# Substitutions in a nanobody directed at an Actinomycetes flavoprotein

The target is a flavoprotein from Actinomycetes.

Target sequence: MSARAEIPPFTPRRLLLVVTGAIQAAHAPYWVTWLRGAYPDLEVRSVLTRSALRFTTEQAMSALTGHEAHLDEWPAGAPPRALHVDLAEWADAIIVHPASAHYVARAALGLADTPSLLVLHASSAPIAIAPSLPPGLEDNPVYRANLDLLARRPNVVVSATRQARSATTGRSDARGAAPLTTALRDVEELLRKLSEFSGKAAG

Starting nanobody (VHH), numbered sequentially rather than by an antibody scheme: QVQLQESGGGLVQPGGSLRLSCAASGDISSIYAMGWYRQSPGKQRELVATITSSGTTYHVYSVKGRFTISRENAKNAWYLQMNSLKPEDTGVYYCHARLKKFLGSWGQGTQVTVSS

In silico complex, binder last:
Amino acid sequence: MSARAEIPPFTPRRLLLVVTGAIQAAHAPYWVTWLRGAYPDLEVRSVLTRSALRFTTEQAMSALTGHEAHLDEWPAGAPPRALHVDLAEWADAIIVHPASAHYVARAALGLADTPSLLVLHASSAPIAIAPSLPPGLEDNPVYRANLDLLARRPNVVVSATRQARSATTGRSDARGAAPLTTALRDVEELLRKLSEFSGKAAG
Amino acid sequence: QVQLQESGGGLVQPGGSLRLSCAASGDISSIYAMGWYRQSPGKQRELVATITSSGTTYHVYSVKGRFTISRENAKNAWYLQMNSLKPEDTGVYYCHARLKKFLGSWGQGTQVTVSS
């Protein structure tokens, strides 16, 4: 088994990782450790939804990234720079992993009632969204329409899901989020596409 | 702004070697990664290799072991050493600088032709 085949190209220096409420959120600390080992130049910051806290902790993500993890809620008070502005200016790439069906729907419909959603809507950074789905949802026409809405944005890709075992039923009919490495490849391909669009004027 | 100039292309027989160079000028400090891409007739540009500011490299499977991306910091230059060339390597080779905020700068390209 080739170690080179497990480390995809990923040239962004500042990754915002958004972790939402699905069982694979329990893997987020592992992925942070892996990312920092695979990409020495990469800085990772994280935002966790309230529901993601059922599966991982702010303390674990803060310790492993070396940056304070943010709860995906507006901070109290009104600081001079809002959290979403700081994150949008900081991030060179954004990955939502795992993305719950709830998060996908909110993102697709343009809701901006949390900092991470506003970052996603306002940012021109490449964004990969890795859905984690219960059995049956992948074929749901409303869910598919939500994916179509997301795909209209030139800087957004929805990473392919993979077959997974349902934690509730024990059957292999759930659709898990792609491995993070798939989302990393998708971000790099978005970077190529975005730069080709903007780069035609080079002298 | 960053300007890139490729050089080193040409006509070569199968099995031969070429070394492509990419010289950068302008705001060099804004470059955090460099890539080589190639475009065969009738196809889209495809990634060949990347190198980050820390020196981490990636090569696509079809060129691994034959091509080597590198850089020379003192000269603000990046290279693609191409060995064991095959006819399917024929195309226009571009260097591409990765800049912050998803911007990039492309060179003009240099033709590589591998034919017997």
């Amino acid at each position: 088994m080739s170690a080179r085949a497990e480390i995809p190209p990923f040239t962004p220096r500042r990754l915002l990782l958004v972790v939402t409420g699905a069982i694979q959120a329990a893997h987020a600390p592992y992925w942070v450790t892996w990312l920092r080992g695979a990409y020495p130049d990469l800085e990772v910051r994280s935002v966790l939804t309230r529901s993601a806290l059922r599966f991982t902790t702010e303390q674990a993500m803060s310790a492993l990234t070396g940056h304070e993890a943010h709860l995906d809620e507006w901070p109290a008070g009104a600081p001079p720079r809002a959290l979403h502005v700081d994150l949008a200016e900081w991030a060179d790439a954004i990955i939502v992993h795992p993305a719950s069906a709830h998060y996908v729907a909110r993102a697709a419909l343009g809701l901006a009632d949390t900092p991470s959603l506003l970052v996603l809507h306002a940012s021109s950074a490449p964004i990969a969204i890795a859905p984690s789905l219960p059995p049956g949802l992948e074929d749901n026409p409303v869910y598919r329409a939500n994916l179509d809405l997301l795909a209209r944005r030139p800087n957004v890709v929805v990473s392919a899901t993979r077959q997974a075992r349902s934690a509730t039923t024990g059957r292999s009919d759930a659709r898990g989020a792609a491995p993070l490495t798939t989302a990393l490849r998708d971000v790099e391909e978005l970077l190529r596409k975005l730069s080709e669009f903007s780069g035609k004027a080079a002298g | 702004q960053v300007q890139l100039q490729e050089s080193g292309g040409g006509l070569v027989q199968p099995g031969g070697s070429l070394r492509l160079s990419c010289a950068a000028s302008g705001d060099i400090s804004s470059i955090y990664a460099m890539g080589w891409y190639r475009q065969s007739p009738g196809k889209q540009r495809e990634l060949v290799a990347t190198i980050t500011s820390s020196g981490t490299t990636y090569h696509v499977y079809s060129v691994k072991g034959r091509f080597t991306i590198s850089r020379e910091n003192a000269k603000n230059a990046w290279y693609l050493q191409m060995n064991s060339l095959k006819p399917e390597d024929t195309g226009v080779y571009y260097c591409h600088a990765r800049l912050k905020k998803f911007l990039g700068s492309w060179g003009q390209g240099t033709q590589v032709t591998v034919s017997s």

All structures and binding outcomes here are computer predictions, not measurements.

## 1. L99->K

The binder is altered by L99->K in CDR3, and its predicted grip on the target is loosened. L99 makes no consistent contact with the target, yet with lysine here the nanobody cannot be placed reliably. No lost contact explains this, although the leucine may help hold the loop in shape. The starting design remains the running best.

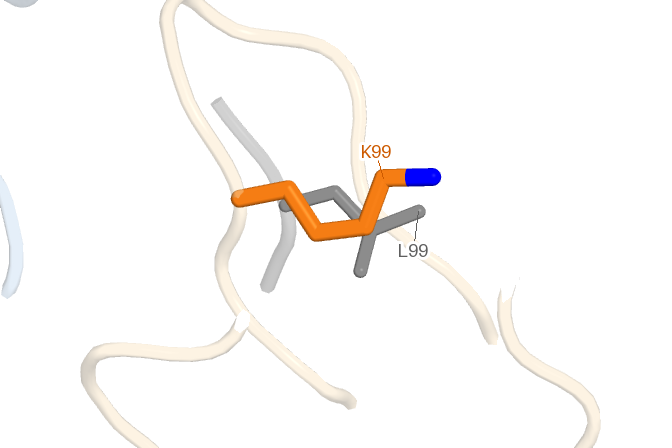
Close-up of L99->K, with the old side chain gray and the new one orange; target residues, blue in the close-ups, are too distant to appear here. Only one of the repeated predictions is pictured each time, with dashes for its possible hydrogen bonds; the text follows the consensus of the predictions, so the two can differ.

## 2. F102->V

If F102->V is engineered into CDR3, the target is predicted to find the binder a tighter partner. Phenylalanine lies against target D92, S124, A125, P126 and L191, whereas valine settles on an entirely nonpolar group, A125, L191 and L194. Hydrogen bonds also appear from binder Q44 to target R192 and from binder K101 to the backbone of target A91.

A compact hydrophobic side chain may fit this patch better and let its neighbors approach the target. The candidate becomes the running best.

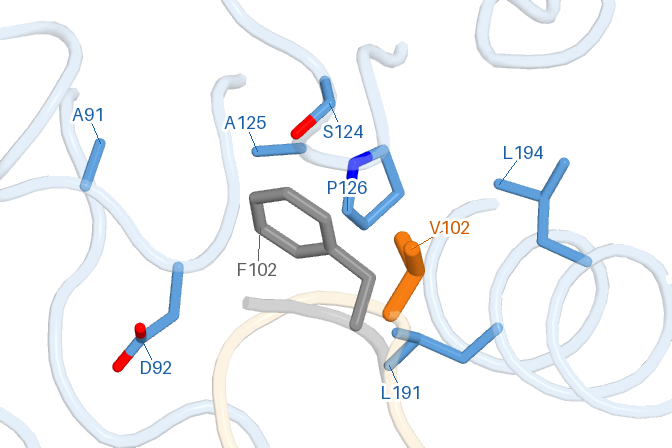
F102->V with target residues A91, D92, S124, A125, P126, L191 and L194.

## 3. V102->T

The binder bearing V102->T is predicted to stick to the target far worse than the running best. Valine's packing against target A125, L191 and L194 gives way to a complex with no dependable arrangement. Threonine has nearly the same shape but replaces a methyl group with a hydroxyl, so the likely cost is burying a polar group against a nonpolar surface. V102 is kept.

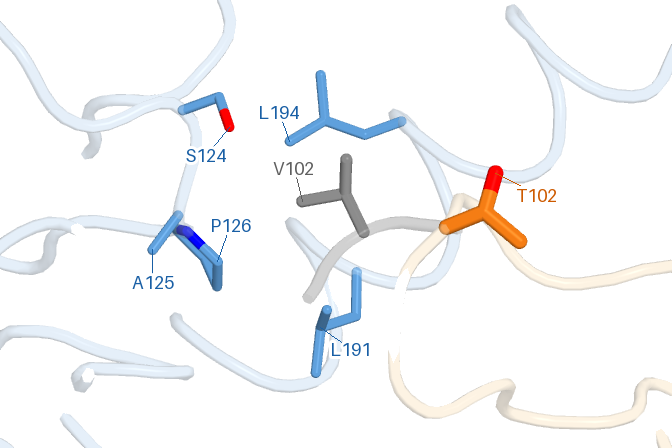
V102->T laid onto the earlier design's pose, with target S124, A125, P126, L191 and L194.

## 4. R98->V

Altering CDR3 by R98->V loosens the binder's modelled grip. Arginine hydrogen-bonds to target T11, forms a salt bridge with E188 and rests against L191, while valine only touches T11. Binder Q44 also loses its bond to target R192, binder H96 its packing with target S195, and binder K101 its bond to the target E89 backbone.

A short nonpolar side chain apparently cannot span the gap between the target's N-terminal loop and its C-terminal helix. R98 stays.

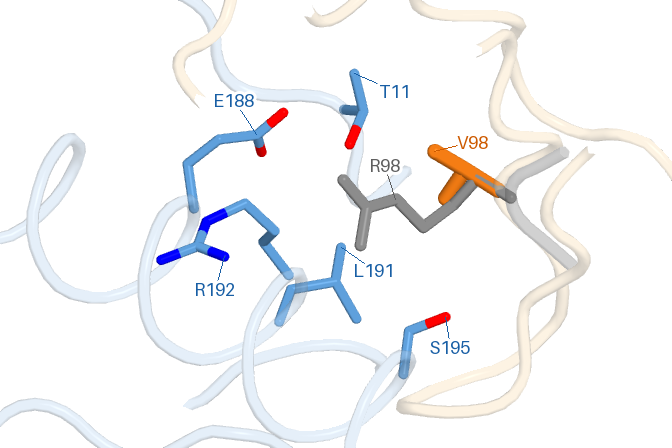
R98->V with target T11, E188, L191, R192 and S195.

## 5. K100->R

With K100->R engineered into CDR3, the target is expected to find the binder a tighter partner. Lysine has no lasting contact here, but arginine forms a salt bridge with target D92 and hydrogen bonds to the backbone of E89 and W90. Both residues are positive, so the gain probably reflects arginine's reach and its ability to donate hydrogen bonds in several directions.

The improvement comes despite the nearby positive charge of target R14 and the loss of bonds from binder Q44 and K101 to target R192 and E89, respectively. R100 joins V102 in the running best.

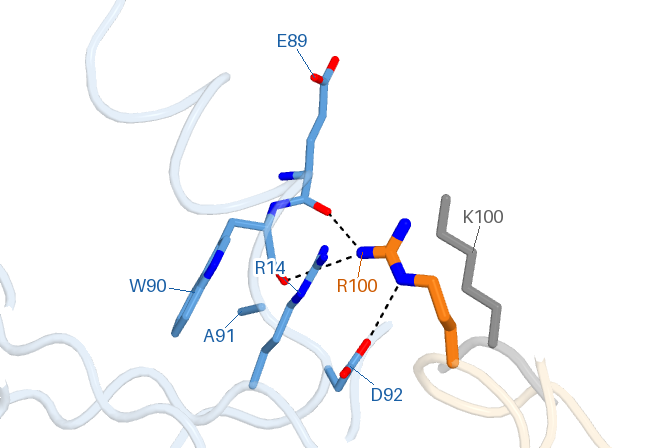
K100->R with target R14, E89, W90, A91 and D92.

## 6. K101->H

The binder bearing K101->H is computed to stick far worse than the running best. This CDR3 lysine hydrogen-bonds to the backbone of target A88, near the end of a helix, where exposed carbonyl groups can favor a positive charge. With histidine, no convincing bound position emerges. Being shorter and mostly neutral, it may lack the reach and charge this site needs. K101 is retained.

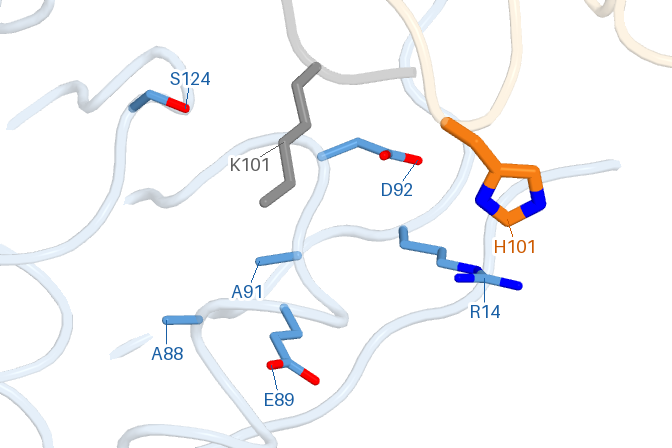
K101->H laid onto the earlier design's pose, with target R14, A88, E89, A91, D92 and S124.

## 7. Y58->L

The binder is altered by Y58->L in CDR2, which loosens its predicted hold. Tyrosine lies against target P9, whereas leucine contacts target Y39 instead. Elsewhere, binder Y32 loses contact with target D92, and binder K101 regains its bond to the target E89 backbone. Aromatic rings stack well on proline, and leucine's alternative packing seems a poor replacement. The running best keeps Y58.

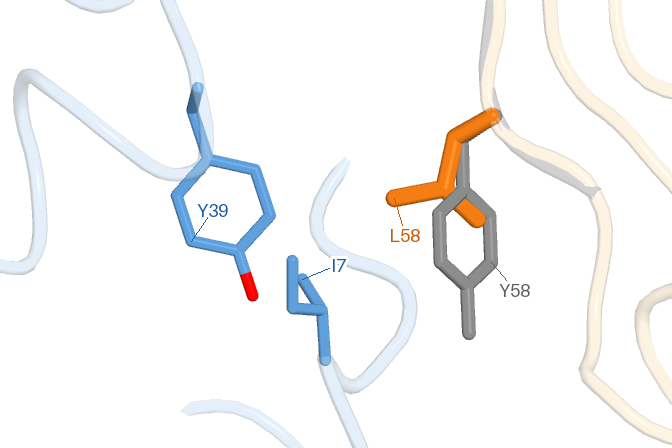
Y58->L with the old binder laid onto the new pose, showing target I7 and Y39.

## 8. K101->E

If K101->E is engineered into the binder, the target is predicted to find it a far looser partner. Lysine bonds to the backbone of target A88, but the glutamate candidate has no reliable placement at all. Glutamate cannot donate that hydrogen bond and would bring negative charge near target E89 and D92. Together with the histidine result, this suggests a need for a long, positive donor, and K101 stays.

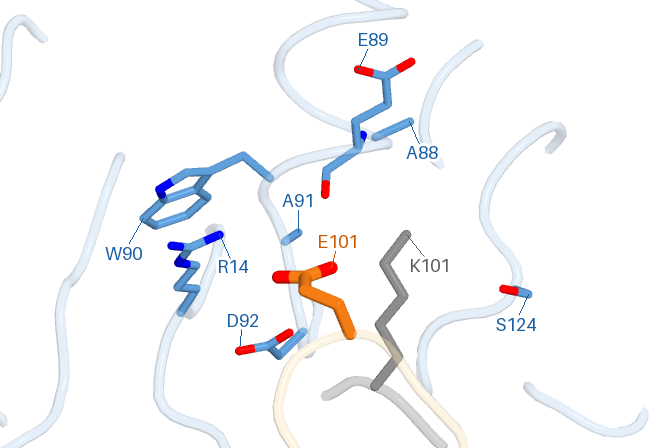
K101->E laid onto the earlier design's pose, with target residues including A88, E89, A91 and D92.

## 9. T52->R

The binder bearing T52->R in CDR2 is predicted to stick far better than the running best. Threonine only grazes target D41. Arginine forms a salt bridge with it, lies along target Y39 and D41, and hydrogen-bonds to the backbone of F10 and P12. It appears to fill an underused site that offers both an acidic side chain and backbone acceptors.

Binder S54 gains packing with target D41, binder T56 bonds to the target A38 backbone, and binder Q44 bonds again to target R192, although binder R98 loses its salt bridge with target E188. R52 is carried forward with R100 and V102.

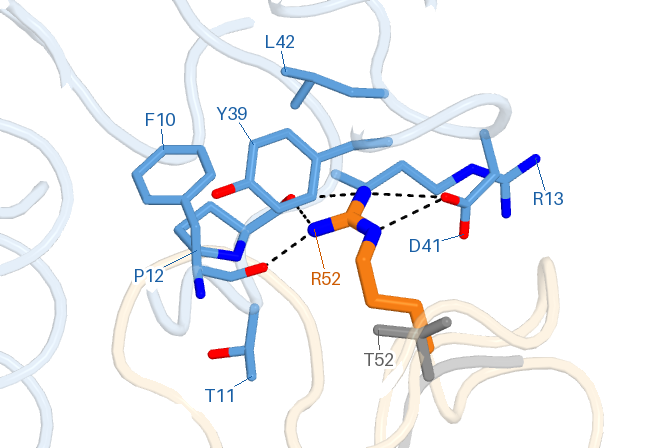
T52->R with target F10, T11, P12, R13, Y39, D41 and L42.

## 10. R100->F

Altering the binder by R100->F loosens its computed grip. Phenylalanine rests against target R14 and D92 and removes the like-charge pairing with R14, but it gives up the D92 salt bridge and the bonds to the E89 and W90 backbone.

Binder Y32 and W106 gain packing with target P12 and E196, respectively, and binder R98 recovers its salt bridge with target E188. These gains seem insufficient to replace arginine's polar network, and R100 is kept.

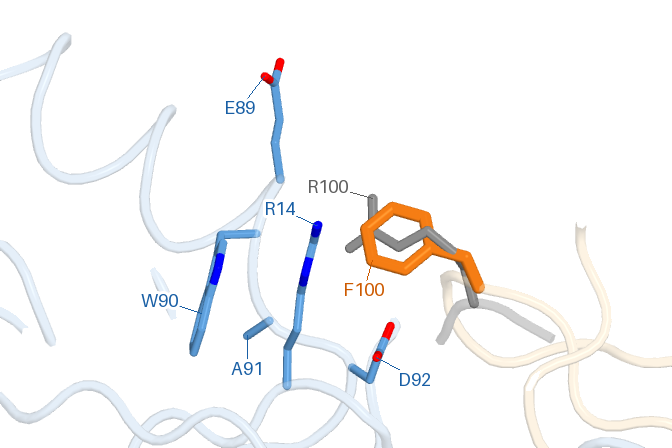
R100->F with target R14, E89, W90, A91 and D92.

## 11. S53->W

If S53->W is engineered into CDR2, the target is expected to find the binder an essentially unchanged partner. Serine and tryptophan alike only brush target D41, and the one contact gained is between binder W106 and target E196. The position probably lies at the edge of the interface, where a large ring fits but finds little to cover. The running best retains S53.

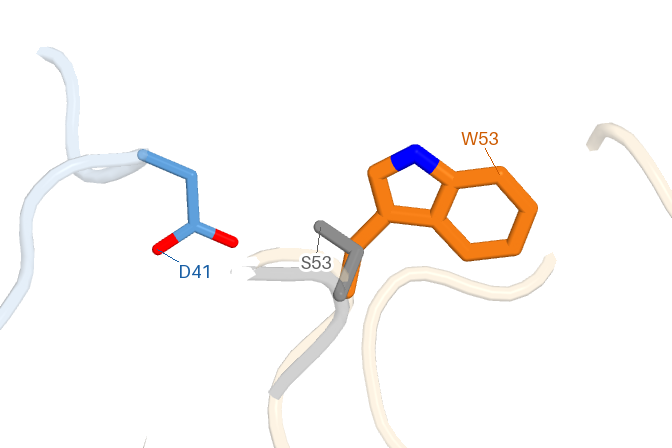
S53->W with target D41.

## 12. G104->N

The binder bearing G104->N in CDR3 is modelled to stick about as well as the running best. Glycine has no persistent contact, while asparagine touches and hydrogen-bonds to target S195. However, the bonds from binder Q44 to target R192 and from binder R98 to target T11 disappear. The gains and losses may simply cancel, and G104 stays.

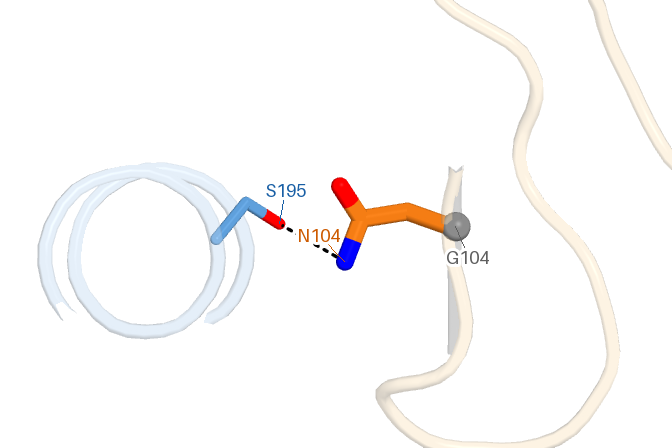
G104->N with target S195.

## 13. T56->S

The binder is altered by T56->S in CDR2, and its predicted grip slackens. Threonine hydrogen-bonds to the backbone of target A38, whereas serine makes only glancing contact with A38 and P40. Binder R98 also loses a bond to target S195. Because serine keeps the hydroxyl, the missing methyl branch is the likelier cause, perhaps through reduced packing or greater mobility. T56 is retained.

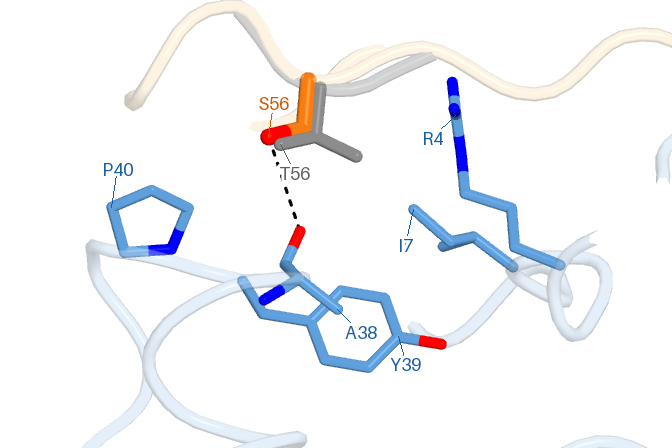
T56->S with target R4, I7, A38, Y39 and P40.

## 14. S54->V

With S54->V engineered into CDR2, the target is predicted to find the binder a looser partner. Serine sits against target P40 and D41 and hydrogen-bonds to D41, while valine keeps only the D41 packing. Binder R52 loses its own packing with that aspartate, and binder T56 and R98 lose their bonds to target A38 and S195, respectively.

A bulkier, nonpolar group beside the carboxylate plausibly disturbs the surrounding contacts. S54 stays.

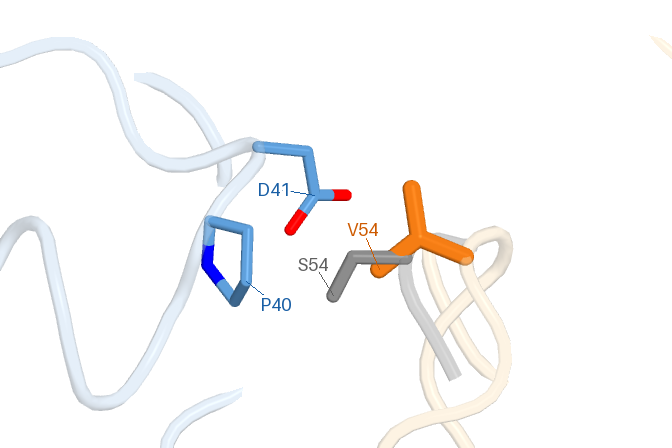
S54->V with target P40 and D41.

## 15. T56->V

The binder bearing T56->V is computed to stick about as well as the running best. Valine trades the hydrogen bond to the target A38 backbone for packing against target P40. Binder S54 loses its contact with that proline, and binder Q44 its bond to target R192.

Valine shares threonine's branched shape and serine shares its hydroxyl, so shape seems to matter more here than hydrogen bonding. The running best keeps T56.

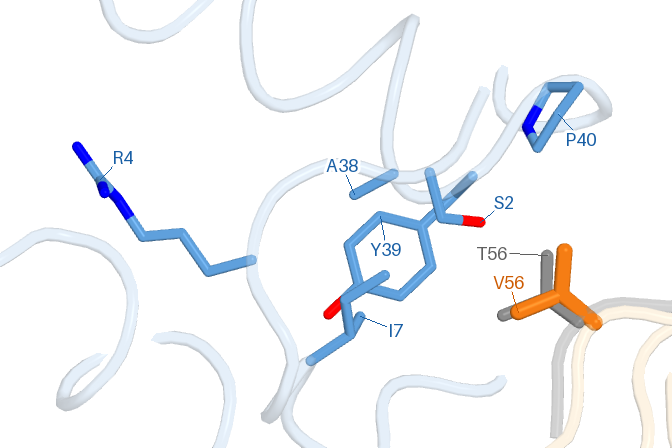
T56->V with target S2, R4, I7, A38, Y39 and P40.

## 16. Y58->K

Altering the binder by Y58->K loosens its modelled hold. Tyrosine now covers target P8 and P9, while lysine runs along I7, P9 and Y39. Binder T50, R52 and R100 gain packing with target P9, L42 and D92, respectively, but binder S54 loses contact with target P40 and binder T56 its bond to target A38.

As with leucine, the new contacts apparently do not replace a flat ring against proline. Y58 is kept.

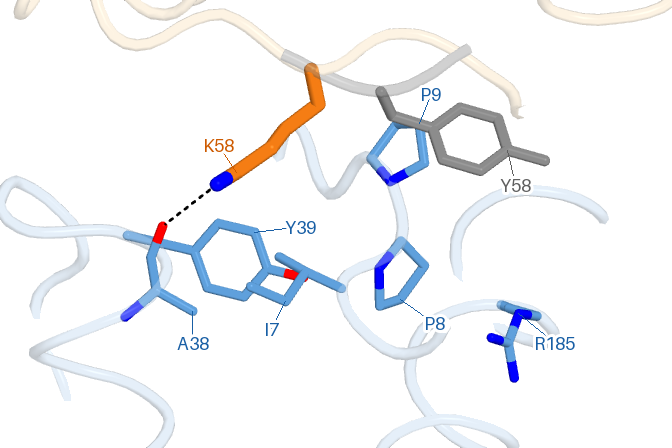
Y58->K with target I7, P8, P9, A38, Y39 and R185.

## The final design and what the target favors

The best design overall carries T52->R + K100->R + F102->V. It is predicted to bind far better than the starting nanobody, and its interface is modelled with confidence.

Final sequence: QVQLQESGGGLVQPGGSLRLSCAASGDISSIYAMGWYRQSPGKQRELVATIRSSGTTYHVYSVKGRFTISRENAKNAWYLQMNSLKPEDTGVYYCHARLRKVLGSWGQGTQVTVSS

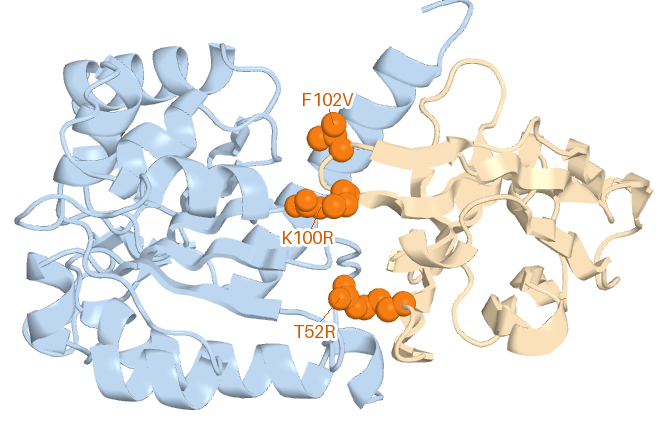
The whole final complex, with the target pale blue, the binder pale orange and the side chains that differ from the start as orange spheres.

In CDR2, the predictions favor arginine at 52 to reach target D41 and the F10 and P12 backbone, supported by a small hydrogen-bonding residue at 54. Binder position 56 suits a branched side chain, threonine or valine, and 58 an aromatic ring against target P8 and P9.

In CDR3, they favor long, positive hydrogen-bond donors: R98 between target T11 and S195, R100 at target D92 and the E89 and W90 backbone, and K101 at the backbone of target A88, E89 and A91. Binder position 102 suits a compact hydrophobic residue against target L191 and L194. Framework residues Y37, Q44, R45 and W106 add contacts at target R192 and S195, although no substitution tests their importance.

The predictions argue against a polar group at binder position 102, loss of the long positive side chains at 98, 100 or 101, and removal of the ring at 58, the branch at 56 or the hydroxyl at 54. Lysine at 99 is also disfavored, even though the leucine there has no consistent target contact. Extra bulk at 53 or 104 brings no predicted benefit, so a new contact is best judged together with what it costs elsewhere in the interface.